# Designing an antibody Fv against a T9SS type A sorting domain-containing protein

The target is a T9SS type A sorting domain-containing protein from a Bacteroidota bacterium.

Target sequence: MGLDEDLTASSVQLKLFPNPATNHINLQTTGFKNSTITILNTMGQTVFTSNLSEAQNQTTINISKLSSGVYFIKVNDNENAVTLKFVKQ

Starting Fv, numbered sequentially along each chain: VH: EVKLVESGGGLVQPGGSLKLSCATSGFTFRDSGMYWVRQNSEKRLEWVAFIDAYGGDPFYADIVKGRFTISRDNAKNTLYLQMSRLKSEDTAMYYCTRDDVNDDFLPEPQYAMDDWGQGTLVTVSA VL: DIQMTQTTSSLSASLGDRVTISCRASQDISNYLNWYQQKPDGTVKLLIFYTSRLQSGVPSRFSGSGSGTDYSLTISNLEQEDIATYFCQQDSNRRDTFGGGTKLEIL

Co-folded model of the target and the binder:
Amino acid sequence: MGLDEDLTASSVQLKLFPNPATNHINLQTTGFKNSTITILNTMGQTVFTSNLSEAQNQTTINISKLSSGVYFIKVNDNENAVTLKFVKQ
Amino acid sequence: EVKLVESGGGLVQPGGSLKLSCATSGFTFRDSGMYWVRQNSEKRLEWVAFIDAYGGDPFYADIVKGRFTISRDNAKNTLYLQMSRLKSEDTAMYYCTRDDVNDDFLPEPQYAMDDWGQGTLVTVSA
Amino acid sequence: DIQMTQTTSSLSASLGDRVTISCRASQDISNYLNWYQQKPDGTVKLLIFYTSRLQSGVPSRFSGSGSGTDYSLTISNLEQEDIATYFCQQDSNRRDTFGGGTKLEIL
């Protein structure tokens, strides 16, 4: 019983807004260690990659030069990965 | 070393056309976004056009939209600007510039114009 | 389009001085502000990106600050090679715009 509850303490959360977005997206992260941010287009190409320090819980990404369309943003550290979909207008 | 060398400028009459080239070396051209920027005789800088590395639609400043076309040939490591229906206000030094990529560990914008060529002069005069 | 204003078109200072060059945006640009140096021979290089990040190879006497609509470039301990025109540029949207430039002369 107690060991399963310890796993919930690593409640990793990723929030993204606005969606749809025009020039910027804001990421709010909870529980991630030092992480990699990756944005992929629908062809699976990486169009943006960066790093996120464990100390950052909010990050703004400039997407003004991305073409309009659907994108996927992934944040991963050694233990966790979360992927969200967003629409660039 | 990164090198960007513009060419194709010259004197042209209003309504004329020119095609500018930017020969590049010292970096992986096919992975970089590229810009054209111009500077007029009053030393004012204006962004002209942008083309990404991923096949997205190019972006243009409103004042050149429909008259200028940015393109790239990744096999030749060369960026182009086709200019048509030229006007006197298009007179400027034209620079190609490279988009800076993956600078450090912070999620910083990747759209700064890291490297600039020496420019090629376009003069539109009757 | 976002208008970028550098109110001071030229300034003069002495070797070793500290100078500050101002840049104002017509709307909030969320720190998406870059600084460029154009030498008298016409060569242009990036000095600072994202308000305060120093480009590789740029001396540490250059620094940037600001937020919202108001930004500045500070050059401490002026040297002869700092004779140049300095431009701000915003990249908060896909329609990049530049300030009018500030020409720095050293007496």

All structures and binding effects described here come from computation, not experiment.

## VL Y32F

VL Y32, in CDR-L1, rests against target H24 and N62. The Y32F variant is predicted to bind the target better, and it becomes the working design.

The phenylalanine keeps those contacts and adds target T60. VL R94 also shifts, from packing against target K65 to hydrogen bonding with the backbone of S64 and L66. The ring seems to be what matters here, and may seat better without its hydroxyl.

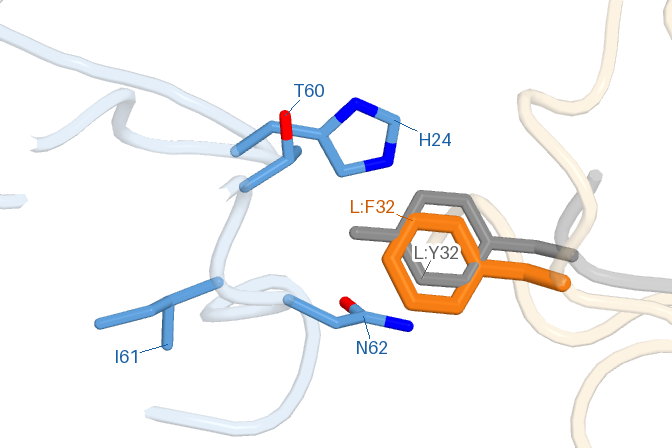
VL Y32F beside target H24, T60, I61 and N62, with the old side chain gray, the new one orange and target residues blue. In every panel, a dashed line is a polar contact in that particular model; only those that persist from model to model count as bonds in the text.

## VL F32G

This candidate removes the ring that lies against target H24, T60 and N62. The result is a loss of predicted affinity, so F32 stays.

Glycine makes no steady contact, and the hydrogen bonds from VL S92 and R94 to the target go too. VH D57 and F59 pick up target S67, apparently without making up the difference. The ring probably helps hold the neighboring CDR-L3 against the target.

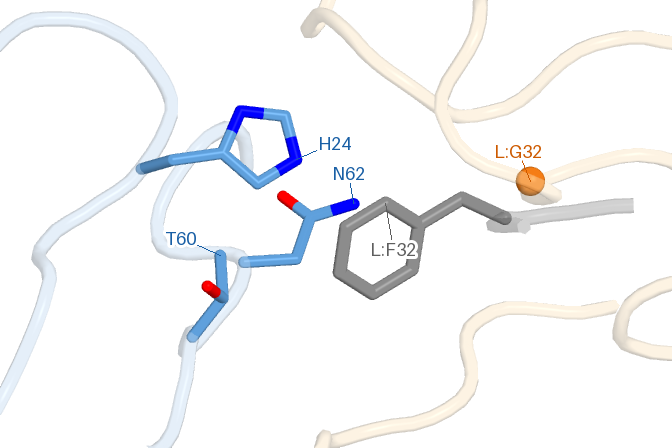
VL F32G with target H24, T60 and N62.

## VH G56Y, VL F32Y and VL N93K

VH G56 grazes target S67, VL F32 covers H24, T60 and N62, and VL N93 lightly brushes N23, S64 and K65. Replacing all three gives a far worse binder in the prediction.

The model finds no reliable pose, so there are no new contacts to read. F32Y undoes the earlier gain, tyrosine may crowd position 56, and lysine adds positive charge near target K65, but their effects cannot be separated.

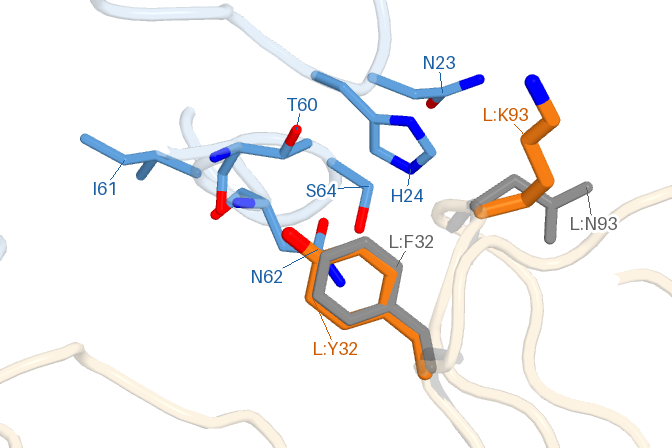
VL F32Y and N93K overlaid on the earlier design's pose, with target N23, H24, T60, I61, N62 and S64.

## VH Y35K, E108S and P109F

VH Y35 only skims target K65. In CDR-H3, E108 has no steady partner and P109 lies on target F48. Computed binding for this candidate shows a loss relative to the working design.

Yet the interface gains contacts. F109 packs against target I37, F48, S50, T59 and I61 and forms a main-chain hydrogen bond with N62. The S108 backbone bonds to target S50, and VL D91 gains a salt bridge to K65. However, VH K35 puts a positive charge beside that same lysine, and the repulsion may outweigh the rest.

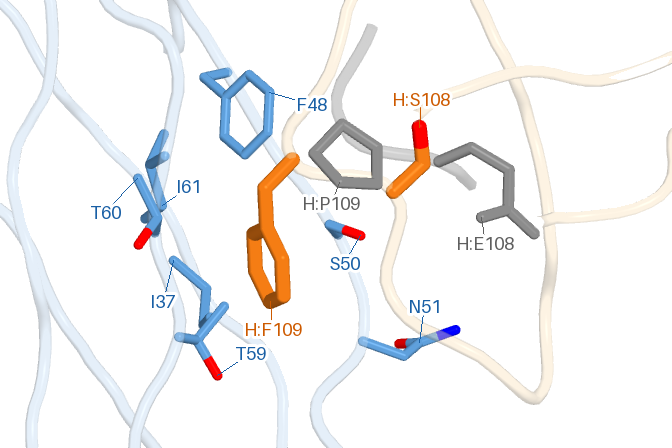
VH P109F and E108S with target I37, F48, S50, N51, T59, T60 and I61.

## VL S92N

VL S92, in CDR-L3, hydrogen bonds to target H24 through its backbone. Introduced into this binder, S92N is predicted to be neutral, and serine is retained.

Asparagine also bonds to H24, while VH P109 loses its packing on target F48. Either small polar residue seems adequate here.

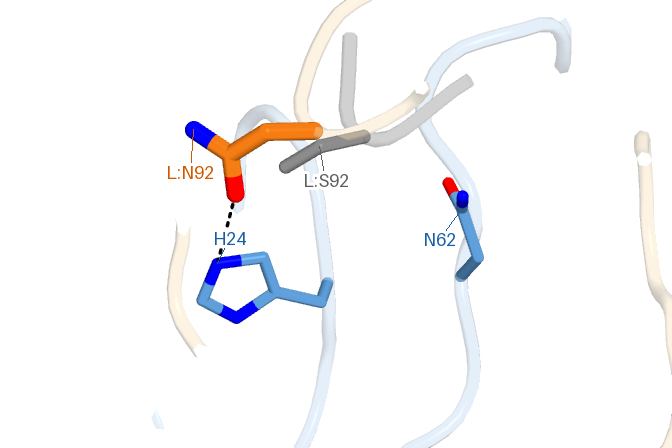
VL S92N with target H24 and N62.

## VH Y111E

VH Y111, in CDR-H3, packs against target N62 and K65. In the Y111E variant, the modelled association is weaker than in the working design.

Glutamate hardly reaches N62 and forms no salt bridge with K65. A negative charge near a lysine might look attractive, but it apparently cannot replace the ring's broad packing surface.

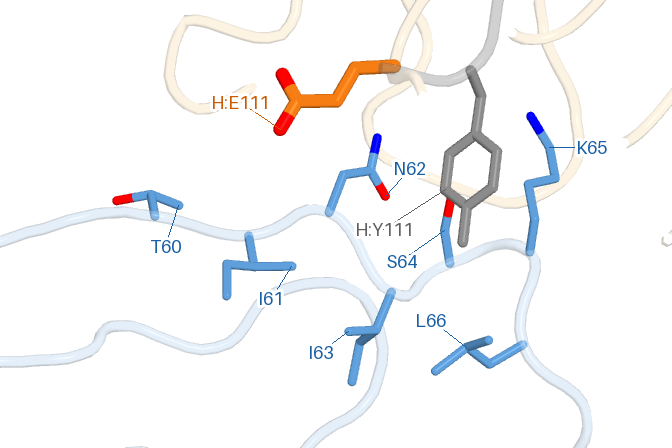
VH Y111E with the target stretch from T60 to L66.

## VH F50N, VH Y54L and VL S30W

In CDR-H2, F50 packs on target K65 and Y54 on V47, while VL S30 just touches H24. The triple variant is predicted to bind far worse.

No dependable pose emerges. Losing both aromatic contacts is a plausible cause, though the bulky tryptophan could also be responsible.

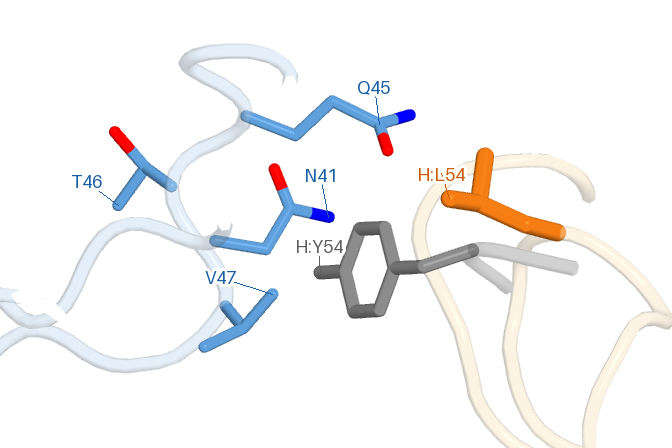
VH Y54L overlaid on the earlier design's pose, with target N41, Q45, T46 and V47.

## VH G56E, VH P107F and VL N93Q

VH P107 sits against target N51. VH G56 is at the edge of target S67, and VL N93 is loosely beside N23, S64 and K65. Together the replacements bring a large loss of predicted affinity.

The complex cannot be placed with confidence. Glycine and proline both have unusual backbone preferences, so replacing them may reshape CDR-H2 and CDR-H3.

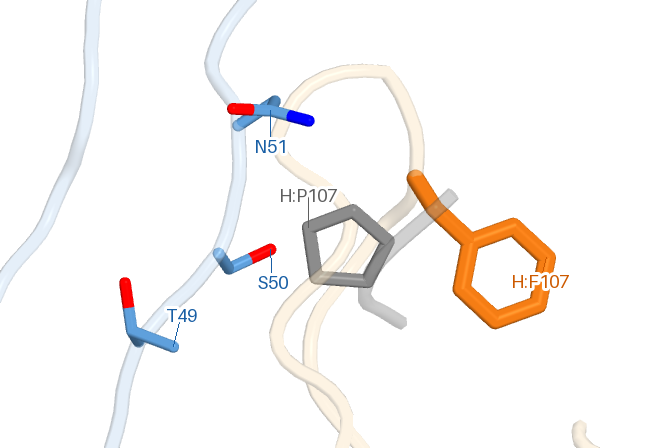
VH P107F overlaid on the earlier design's pose, with target T49, S50 and N51.

## VH Y54F, VH G56Q and VL F32N

This candidate alters VH Y54 on target V47, VH G56 near S67, and VL F32 on H24, T60 and N62. It comes out as a much poorer predicted binder.

The model settles on no convincing arrangement. Losing the VL ring is a reasonable suspect, given F32G, and a side chain at VH 56 may add to the cost.

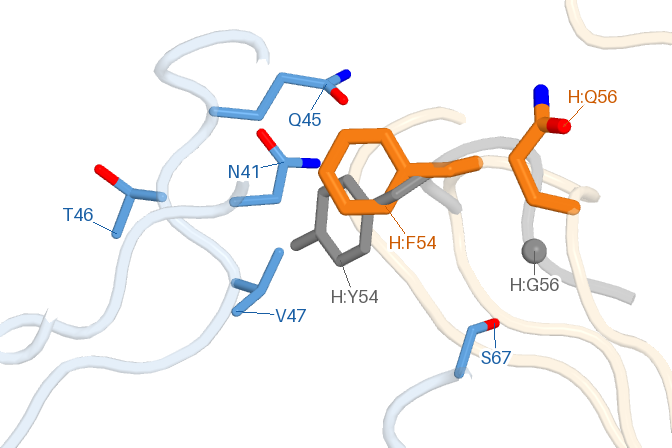
VH Y54F and G56Q overlaid on the earlier design's pose, with target N41, Q45, T46, V47 and S67.

## VH G56F, P107T and P109D

Here the glycine near target S67 changes along with the prolines that lie on N51 and F48. Computed binding falls far below that of the working design.

Again the pose is unresolved. Tyrosine, glutamate, glutamine and phenylalanine at VH 56 all accompany this outcome, which suggests that the position needs glycine's small size or flexibility. Each comes with other replacements, however, so that remains an inference.

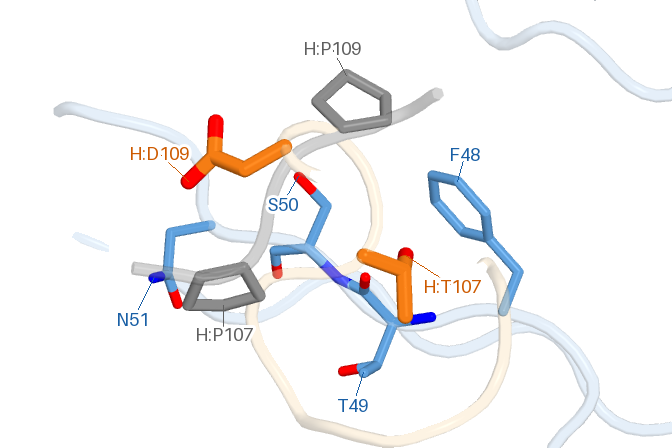
VH P107T and P109D overlaid on the earlier design's pose, with target F48, T49, S50 and N51.

## VL D91N

VL D91 hydrogen bonds through its backbone to target N62. D91N is a predicted improvement for binding, and it joins F32 in the working design.

Asparagine makes the same backbone bond, so the contacts do not explain the gain. Possibly a neutral amide is cheaper to bury than a carboxylate, with VL D96 already pairing with target K65.

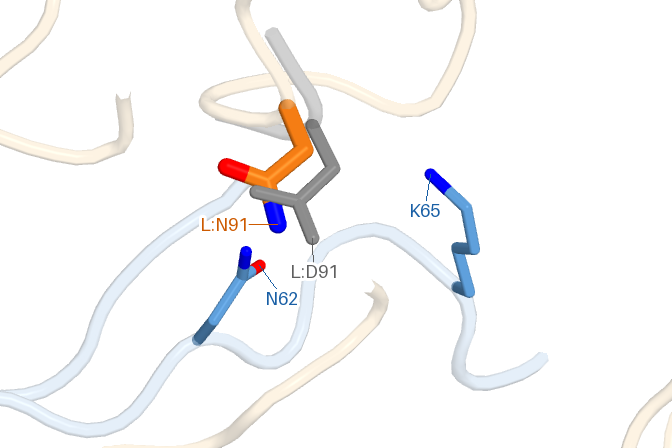
VL D91N with target N62 and K65.

## VH R30S

VH R30, in CDR-H1, has no steady contact with the target. In the R30S variant, predicted binding is about as strong as in the working design, which keeps its arginine.

Serine makes no contact either, as one would expect for a position outside the interface.

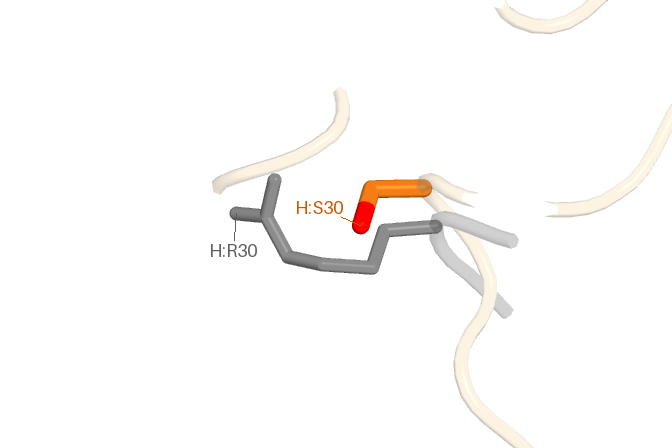
VH R30S, with no target residue near enough to be drawn.

## VH Y54F

In the current working design, VH Y54 packs on target T46 and V47. The Y54F variant is predicted to bind about as well and is not carried forward.

Phenylalanine keeps V47 and trades T46 for Q45, so the hydroxyl looks dispensable. This also makes Y54F an unlikely main cause of the loss seen when it accompanied VH G56Q and VL F32N.

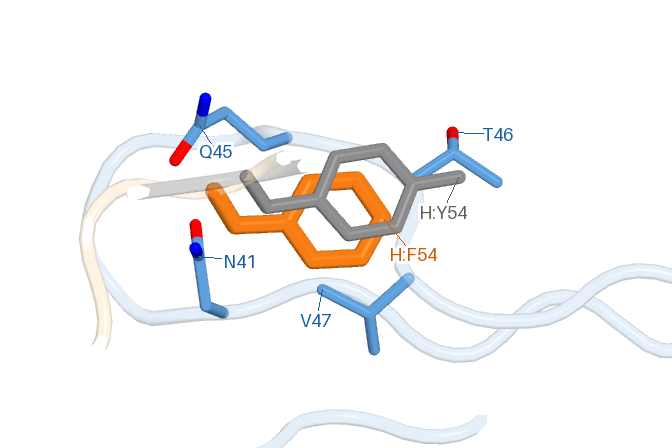
VH Y54F with target N41, Q45, T46 and V47.

## VL F32T

Threonine takes the place of the ring on target H24, T60 and N62. Predicted affinity drops sharply.

T32 only grazes H24 and N62. VL R94 loses its bonds to the backbone of target S64 and L66, and VH Y111 comes off I63. New hydrogen bonds from VH D57 to target S67 and from Y111 to N62 do not appear to compensate. As with glycine, a small residue seems unable to support the surrounding interface.

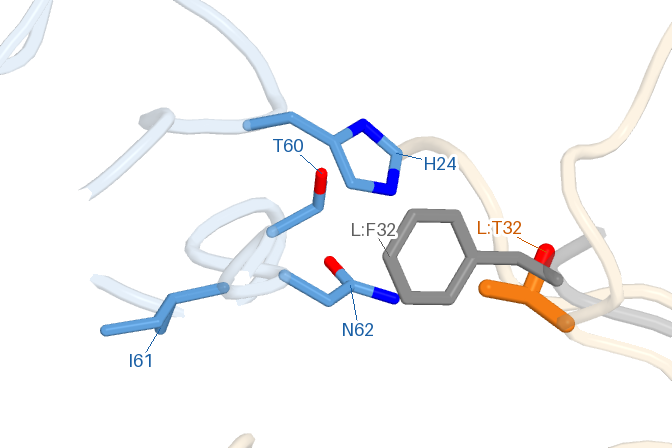
VL F32T with target H24, T60, I61 and N62.

## VH P58A, VH P109N and VL N91D

VH P58 has no steady target contact, VH P109 packs on F48 and I61, and VL N91 makes its backbone bond to N62. The combination is a far worse binder in the model.

A58 stays clear of the target, N109 keeps F48 but loses I61, and D91 keeps the backbone bond. These modest changes hardly account for so large a loss. Undoing the favorable D91N probably contributes, and P58A might loosen CDR-H2.

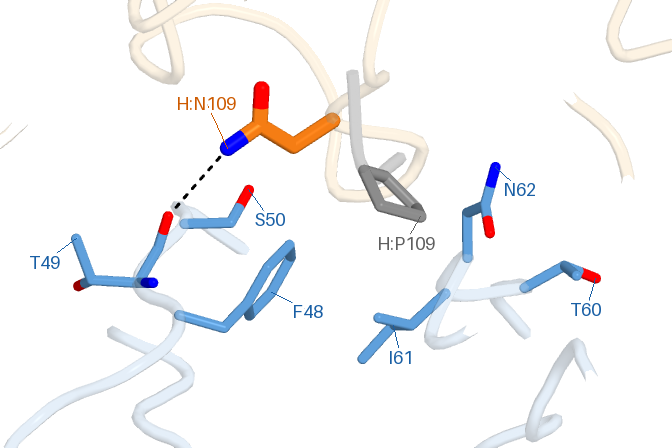
VH P109N with target F48, T49, S50, T60, I61 and N62.

## VH D100N, VH P109N and VL N93E

VH D100 has no steady partner on the target, VH P109 lies on F48 and I61, and VL N93 brushes N23, S64 and K65. Computed binding shows a gain over the working design, and all three replacements are carried forward.

Neither N100 nor N109 holds a steady contact, and E93 touches the same residues just as lightly. The new contacts arise elsewhere in CDR-H3: F105 and P107 pack on target S50, and F105 forms a main-chain hydrogen bond with N51. The loop may be settling differently along the target strand, and E93 may suit the charge of nearby K65. No replacement can be credited alone, and P109N now appears in both a gain and a loss.

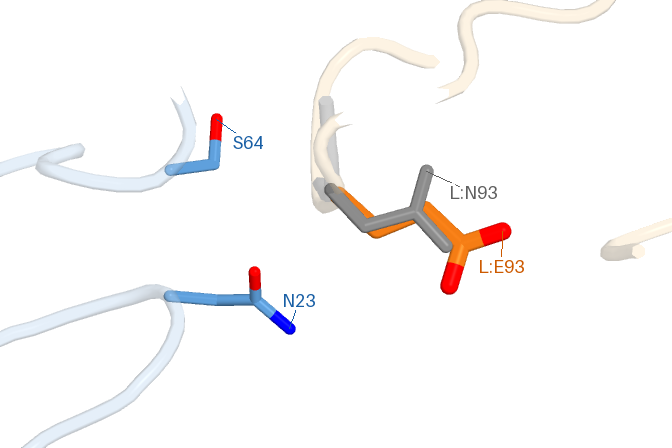
VL N93E with target N23 and S64.

## VH Y111D

VH Y111 now packs against target N62, I63 and K65. Y111D is a setback for predicted binding, so tyrosine stays.

Aspartate retains only the packing on K65, and VL R94 loses its backbone bond to that lysine. With both acidic replacements faring worse, the position seems to need a broad ring more than a complementary charge.

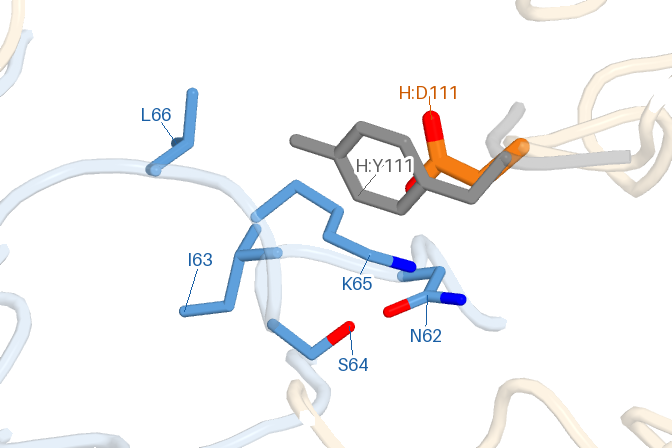
VH Y111D with target N62, I63, S64, K65 and L66.

## The design with VH D100N and P109N, and VL Y32F, D91N and N93E

This is the best design of the run. It is predicted to bind far better than the starting Fv, and its interface is modelled with confidence.

Final sequence: VH: EVKLVESGGGLVQPGGSLKLSCATSGFTFRDSGMYWVRQNSEKRLEWVAFIDAYGGDPFYADIVKGRFTISRDNAKNTLYLQMSRLKSEDTAMYYCTRDNVNDDFLPENQYAMDDWGQGTLVTVSA VL: DIQMTQTTSSLSASLGDRVTISCRASQDISNFLNWYQQKPDGTVKLLIFYTSRLQSGVPSRFSGSGSGTDYSLTISNLEQEDIATYFCQQNSERRDTFGGGTKLEIL

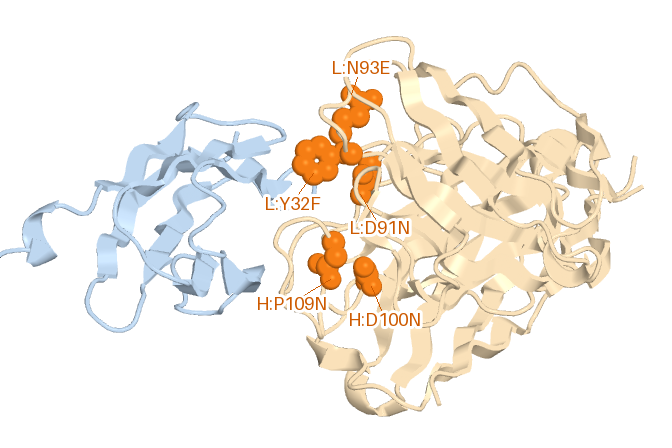
The whole final complex, with the target pale blue, the binder pale orange and side chains that differ from the start as orange spheres.

## What the target wants from a binder

The predictions favor aromatic packing around the target's N62 to K65 segment. VL 32 does best as phenylalanine, covering target H24, T60 and N62, and VH 111 does best as tyrosine, lying on N62, I63 and K65. Target K65 is also enclosed by VH Y35, F50 and F59 and paired with VL D96, although these are not tested singly.

In CDR-L3, the predictions prefer neutral asparagine to aspartate at VL 91 and accept serine or asparagine at 92, beside target H24. Along the target strand from V47 to N51, VH 54 can be tyrosine or phenylalanine, while VH F105, P107 and Q110 supply packing and F105 adds a main-chain hydrogen bond.

The clearest things to avoid are small residues at VL 32 and acidic ones at VH 111. On weaker evidence from combined replacements, the predictions also favor keeping VH G56 and P107 and adding no positive charge near target K65.